The target is a DUF551 domain-containing protein from the Rhizobium/Agrobacterium group.

Target sequence: MTDITKAAKKLIDCVEFDMNGAGGKGGNGGLLSDTTLRAAHDLRVIMSREAVSAWKTMDTAPRNGTVIQAWHTVHKCPISILWNEQGHDFNGETLHWFERSYTTVWPEHVFSHWMPLPSQPMTKGGAA

Starting nanobody sequence, numbered sequentially: QVQLVESGGGLVQPGGSLRLSCAASGFTVGDADMTWVRQAPGKGPEWIATINYGGTIEYADSTKGRFTISRDNAKNTLYLQMTSLKPEDTALYYCARMEYDEEHLIYRIYRGPGTQVTVSS

Every structure and binding outcome described here is computed, not measured.

The first design makes two mutations in the binder's CDR3, Met98Phe and Tyr107Val, and we'd expect it to bind more weakly than the starting nanobody. Originally, Met98 lies against target His88 and Phe90, while Tyr107 meets target Phe90, Leu95, Val105 and Pro107. The variant cannot be placed reliably on the target, and neither mutation can be blamed alone. The starting nanobody remains the current lead.

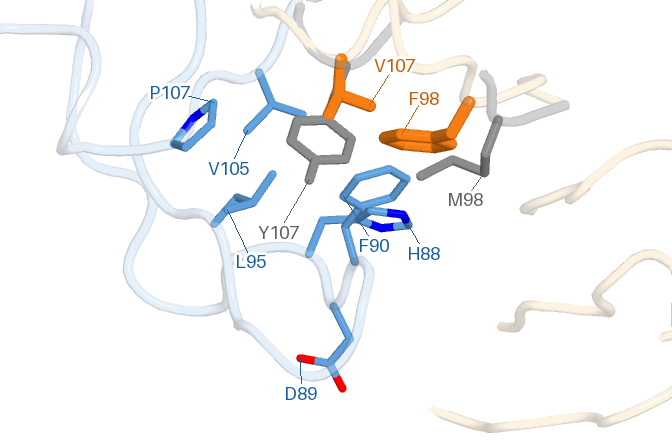
Tyr107Val and Met98Phe near target His88, Phe90, Leu95 and Val105, with old side chains gray, new ones orange and target residues blue. In every panel, a dashed line is a polar contact in that particular model; the text goes by what most predictions agree on, which may be fewer bonds.

The His104Leu variant is predicted to bind about as well as the current lead. Either residue rests against target His75 and makes a backbone hydrogen bond to it, which suggests that the binder's imidazole ring is dispensable here. The mutation is not kept.

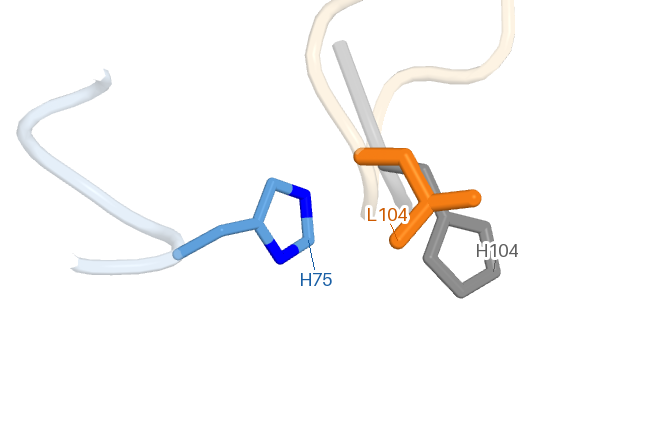
His104Leu beside target His75.

Once Leu105Met and Ile109Asn are made, the binder is predicted to grip more loosely than the current lead. In that lead, Leu105 touches target Val74 and Val110, and Ile109 target Thr103 and Val105. A polar amide may be a poor substitute for isoleucine's hydrocarbon, but the model is too uncertain to show the new contacts. Both mutations are dropped.

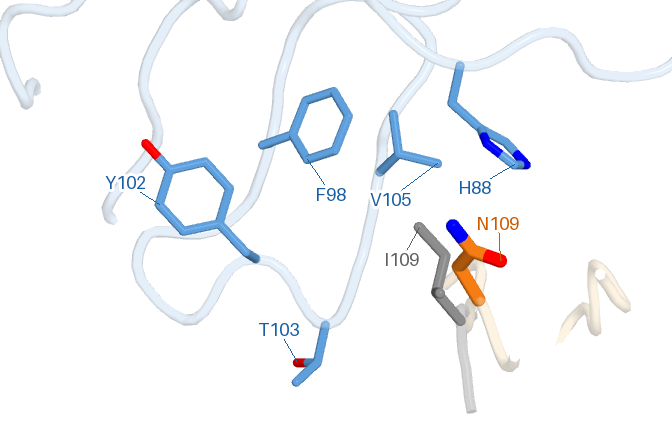
Ile109Asn among target His88, Thr103 and Val105.

For Tyr107Phe, we'd expect weaker binding than the current lead's. The tyrosine sits on a hydrophobic patch around target Phe90 and Leu95 and pairs its backbone with target Val105. Phenylalanine lacks only the hydroxyl, yet yields no dependable binding arrangement. No hydrogen bond from that hydroxyl is seen, so the contacts leave the loss unexplained.

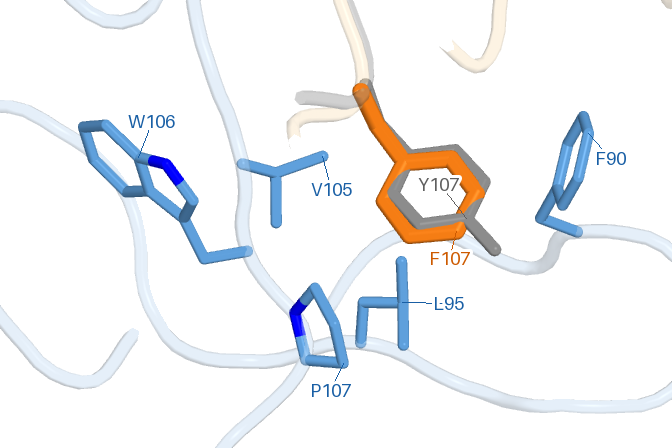
Tyr107Phe with target Phe90, Leu95, Val105 and Pro107.

The design combining Asn52Ser and Tyr107Gln is predicted to bind worse. Asn52, in CDR2, only grazes target Asn91, whereas the binder's Tyr107 is well engaged. Losing the aromatic ring is the likelier cause, though the mutations are not separated and the variant's placement is uncertain. The current lead stands.

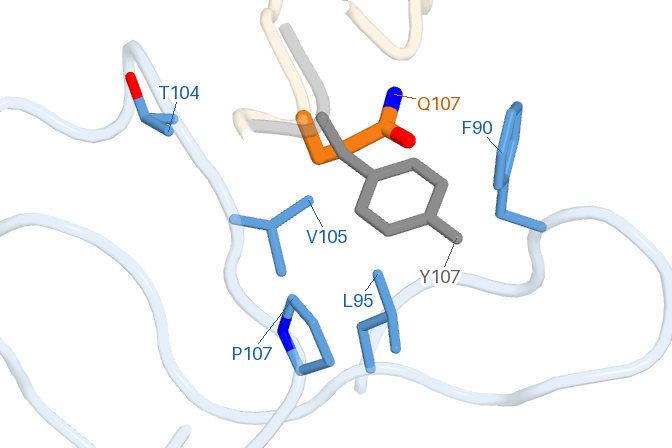
Tyr107Gln near target Phe90, Leu95 and Val105.

With Leu105Thr, the binder is expected to hold on about as tightly as the current lead. The smaller threonine keeps leucine's contact with target Val110 but loses target Val74, apparently at little cost. Leucine stays.

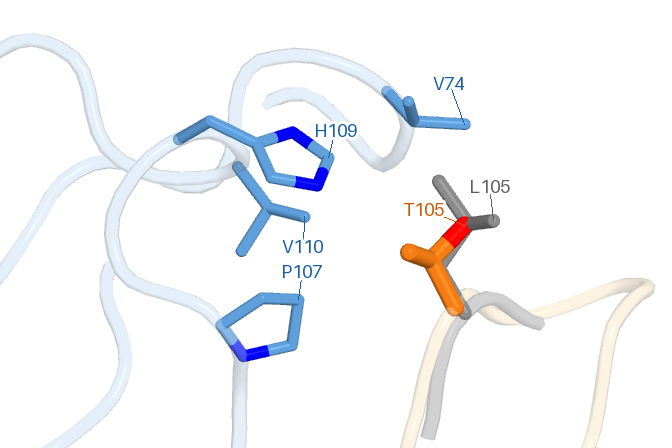
Leu105Thr with target Val74 and Val110.

For Glu58Arg, in CDR2, we'd expect binding to be far stronger than the current lead's. Glutamate lies at the edge of contact with target Asp89, bringing like charges together. Arginine brushes the same aspartate, along with target Asn91 and Gly92. Such light contact suggests that the gain comes from turning repulsion into attraction, which needs no close packing. Although binder Ile109 stops packing against target Thr103, this design becomes the current lead.

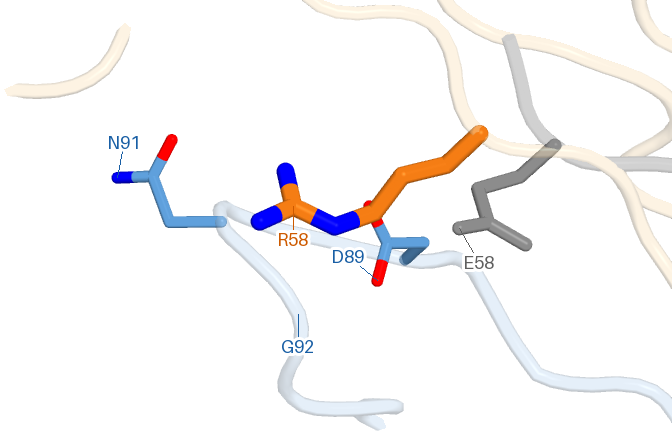
Glu58Arg near target Asp89, Asn91 and Gly92.

The variant carrying Leu105Phe and Ile106Pro is expected to bind worse. Phenylalanine extends leucine's contact with target Val110 to target Pro107 and His109, and proline meets target Trp106 where isoleucine has no steady partner. Elsewhere, binder Tyr100 gains target Phe90, while binder Ile109 loses target Val105. Added bulk or proline's constrained backbone may shift the loop unfavorably despite the new contacts. Neither mutation is kept.

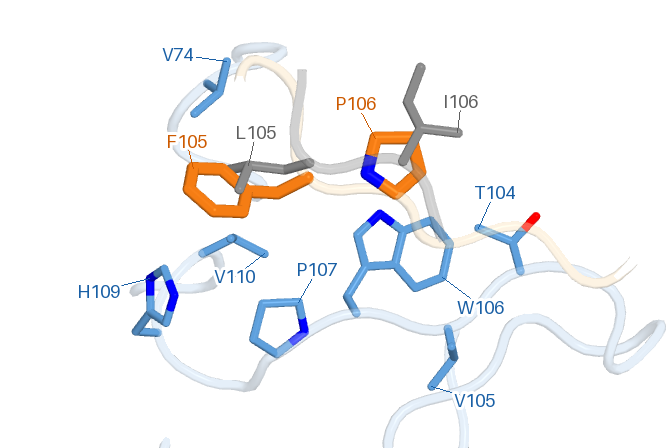
Leu105Phe and Ile106Pro beside target Trp106, Pro107, His109 and Val110.

Once Glu99Ile and Ile109Leu are made, the predicted grip is looser than the current lead's. Binder position 99 has no stable target contact before or after. At 109, leucine retains target His88 and Phe90 but trades packing against target Val105 for Thr103, while binder Thr35 gains a hydrogen bond to target His88. Leucine's different branching may fit less well, though an indirect effect of Glu99Ile is also possible. The pair is set aside.

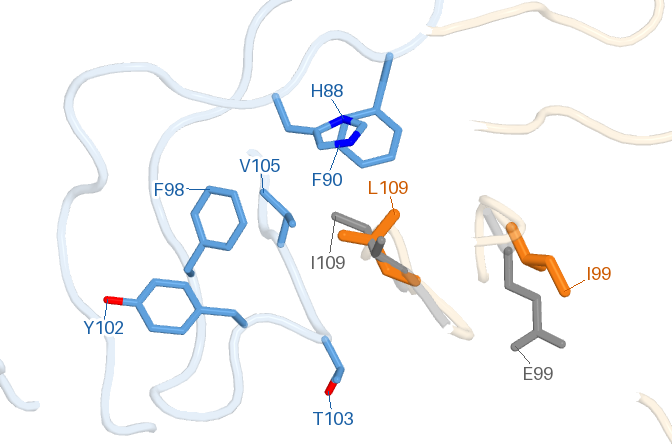
Ile109Leu and Glu99Ile with target His88, Phe90, Thr103 and Val105.

For Ile109Val, we'd expect far weaker binding than the current lead's. The backbone hydrogen bond to target Thr103 survives, but packing against target His88, Phe90 and Val105 disappears. Valine is only one carbon smaller, so this site appears to need isoleucine's reach as well as its hydrophobicity.

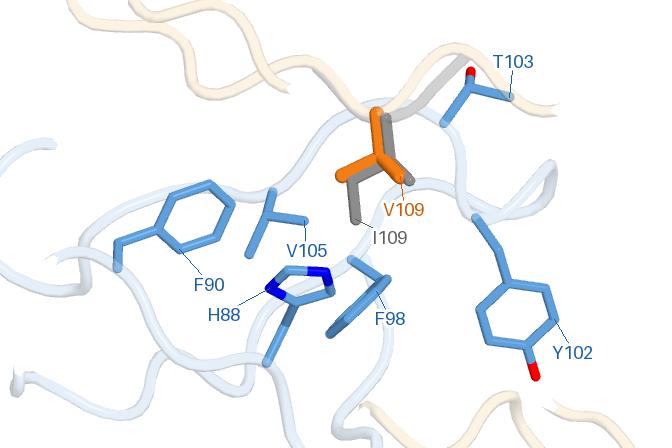
Ile109Val among target His88, Phe90, Thr103 and Val105.

The Asp33Tyr variant, altered in CDR1, is predicted to bind less well. Aspartate has no steady partner, whereas tyrosine hydrogen-bonds to target Asp89 and the backbone of target Asn91, and leans on target Phe90. Meanwhile, binder Ile109 gives up target Phe90 and Val105 and packs against target Thr103. The new contacts may come at the expense of more valuable ones, and aspartate is retained.

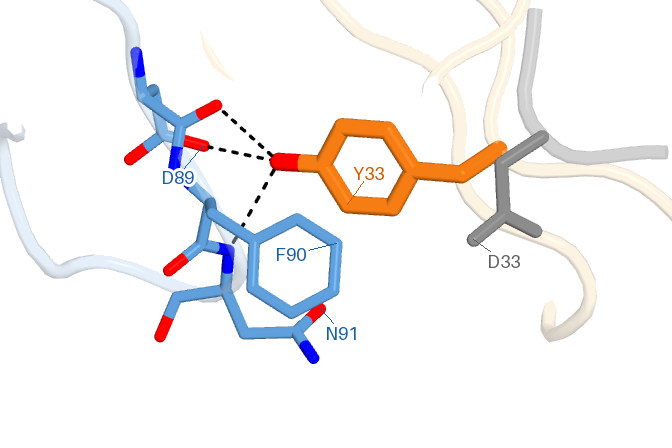
Asp33Tyr beside target Asp89, Phe90 and Asn91.

With Met98Val and Arg108Thr in place, the binder is predicted to grip more tightly than the current lead. Valine keeps methionine's contact with target Phe90 but not His88. Arginine skims target Thr103 and Thr104, and threonine only the former, while binder Tyr107 loses target Pro107. These shrinking contacts do not explain the gain, though both new residues are β-branched and might steady an extended backbone. The mutations pass together into the current lead.

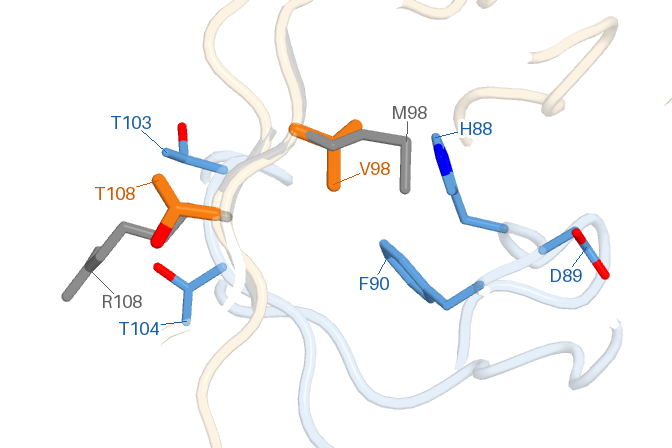
Met98Val and Arg108Thr with target His88, Phe90, Thr103 and Thr104.

For His104Leu on this new background, we'd expect binding on par with the current lead's. Leucine again takes over the contact with target His75, and binder Tyr107 loses its packing against target Val105 without evident cost. Histidine stays.

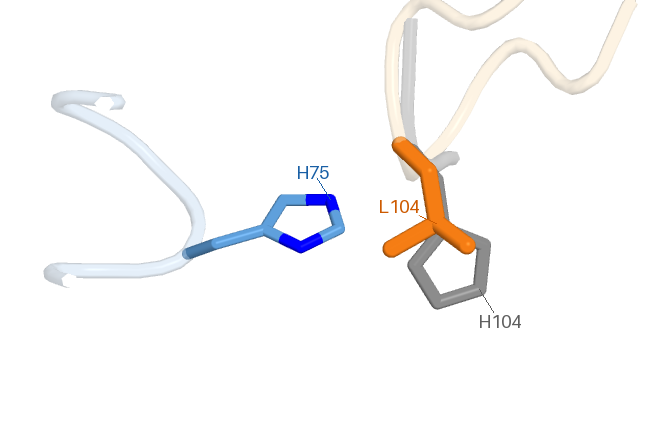
His104Leu next to target His75.

The Arg58Leu variant is predicted to bind worse. In the current lead, Arg58 forms a salt bridge with target Asp89, whereas leucine only brushes target Asp89 and Gly92. A hydrogen bond from binder Thr35 to target His88 and contact between binder Tyr107 and target Pro107 do not make up the difference. The positive charge thus seems useful in itself, and arginine is retained.

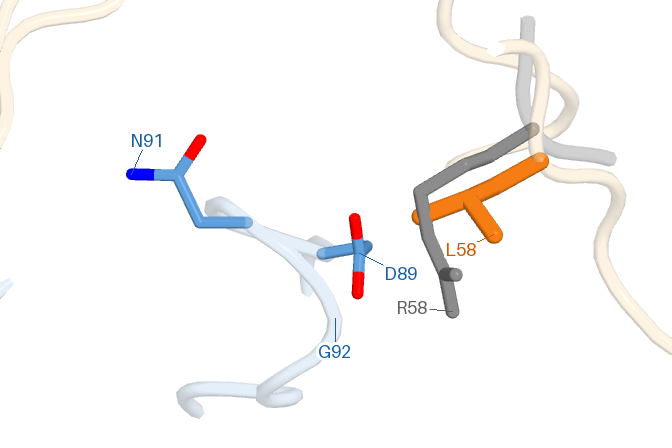
Arg58Leu near target Asp89, Asn91 and Gly92.

Once Tyr107Leu is made, the binder is expected to hold the target more loosely than the current lead does. Leucine preserves the backbone pairing and the contacts with target Phe90 and Val105, but misses target Leu95. Binder Val98 and Ile109 both lose target Phe90, and Ile109 also loses target Val105, although binder Tyr100 and Ile106 gain contacts. The tyrosine, which stays, may help organize its neighbors.

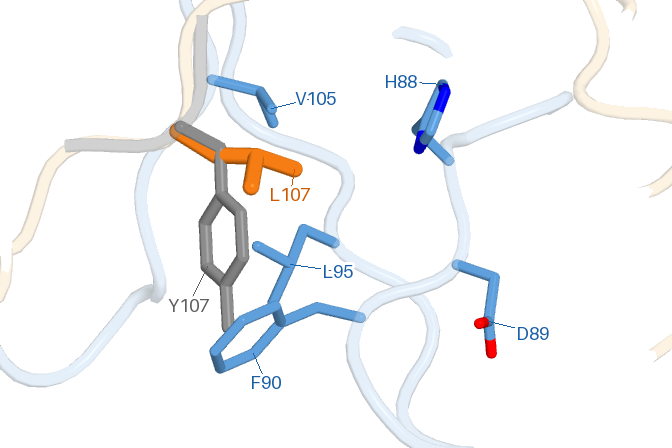
Tyr107Leu with target Phe90, Leu95 and Val105.

For Ile106Ala, we'd expect stronger binding than the current lead's. Isoleucine rests against target Thr104, whereas alanine meets target Trp106. Binder Glu103 and His104 gain backbone hydrogen bonds to target His75 and His72, respectively, and binder Leu105 regains target Val74, though binder Tyr107 stops packing against target Val105. The small methyl group plausibly lets this part of CDR3 settle closer. The mutation is kept.

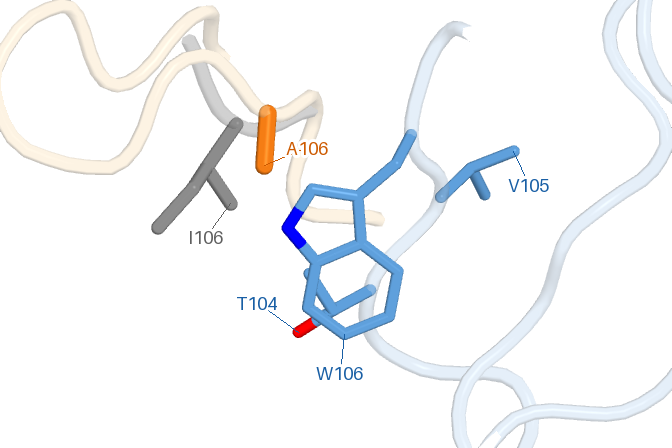
Ile106Ala beside target Thr104, Val105 and Trp106.

The best design overall carries Glu58Arg, Met98Val, Ile106Ala and Arg108Thr. It is predicted to bind far better than the starting nanobody, and its interface is modelled with confidence.

Final sequence: QVQLVESGGGLVQPGGSLRLSCAASGFTVGDADMTWVRQAPGKGPEWIATINYGGTIRYADSTKGRFTISRDNAKNTLYLQMTSLKPEDTALYYCARVEYDEEHLAYTIYRGPGTQVTVSS

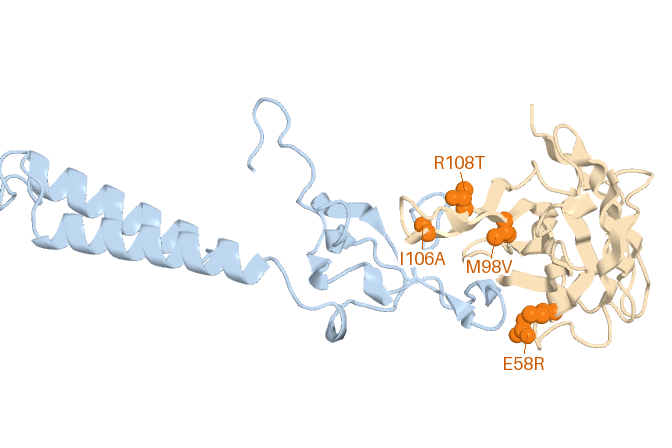
The final complex, with the target pale blue, the binder pale orange and side chains that differ from the start as orange spheres.

Against this target, the predictions favor a CDR3 that pairs its backbone with target Thr103 and Val105 while covering the hydrophobic surface around target Phe90. Binder Tyr107 and Ile109 do this work, and every design replacing either is predicted to fare worse, even with a conservative mutation. At binder position 58, the favored residue is a positively charged arginine facing target Asp89. Binder Thr35, Pro45, Glu46 and Trp47 add contacts around target Asn84, Gln86 and His88, but their preferences are untested.

The predictions also favor a small alanine at binder position 106, and valine at 98 together with threonine at 108. Positions 104 and 105 are more forgiving, tolerating leucine and threonine, respectively. The things to avoid are an acidic residue opposite target Asp89, shorter side chains at binder positions 107 and 109, and bulky additions whose new contacts come with a loss of packing at binder Ile109.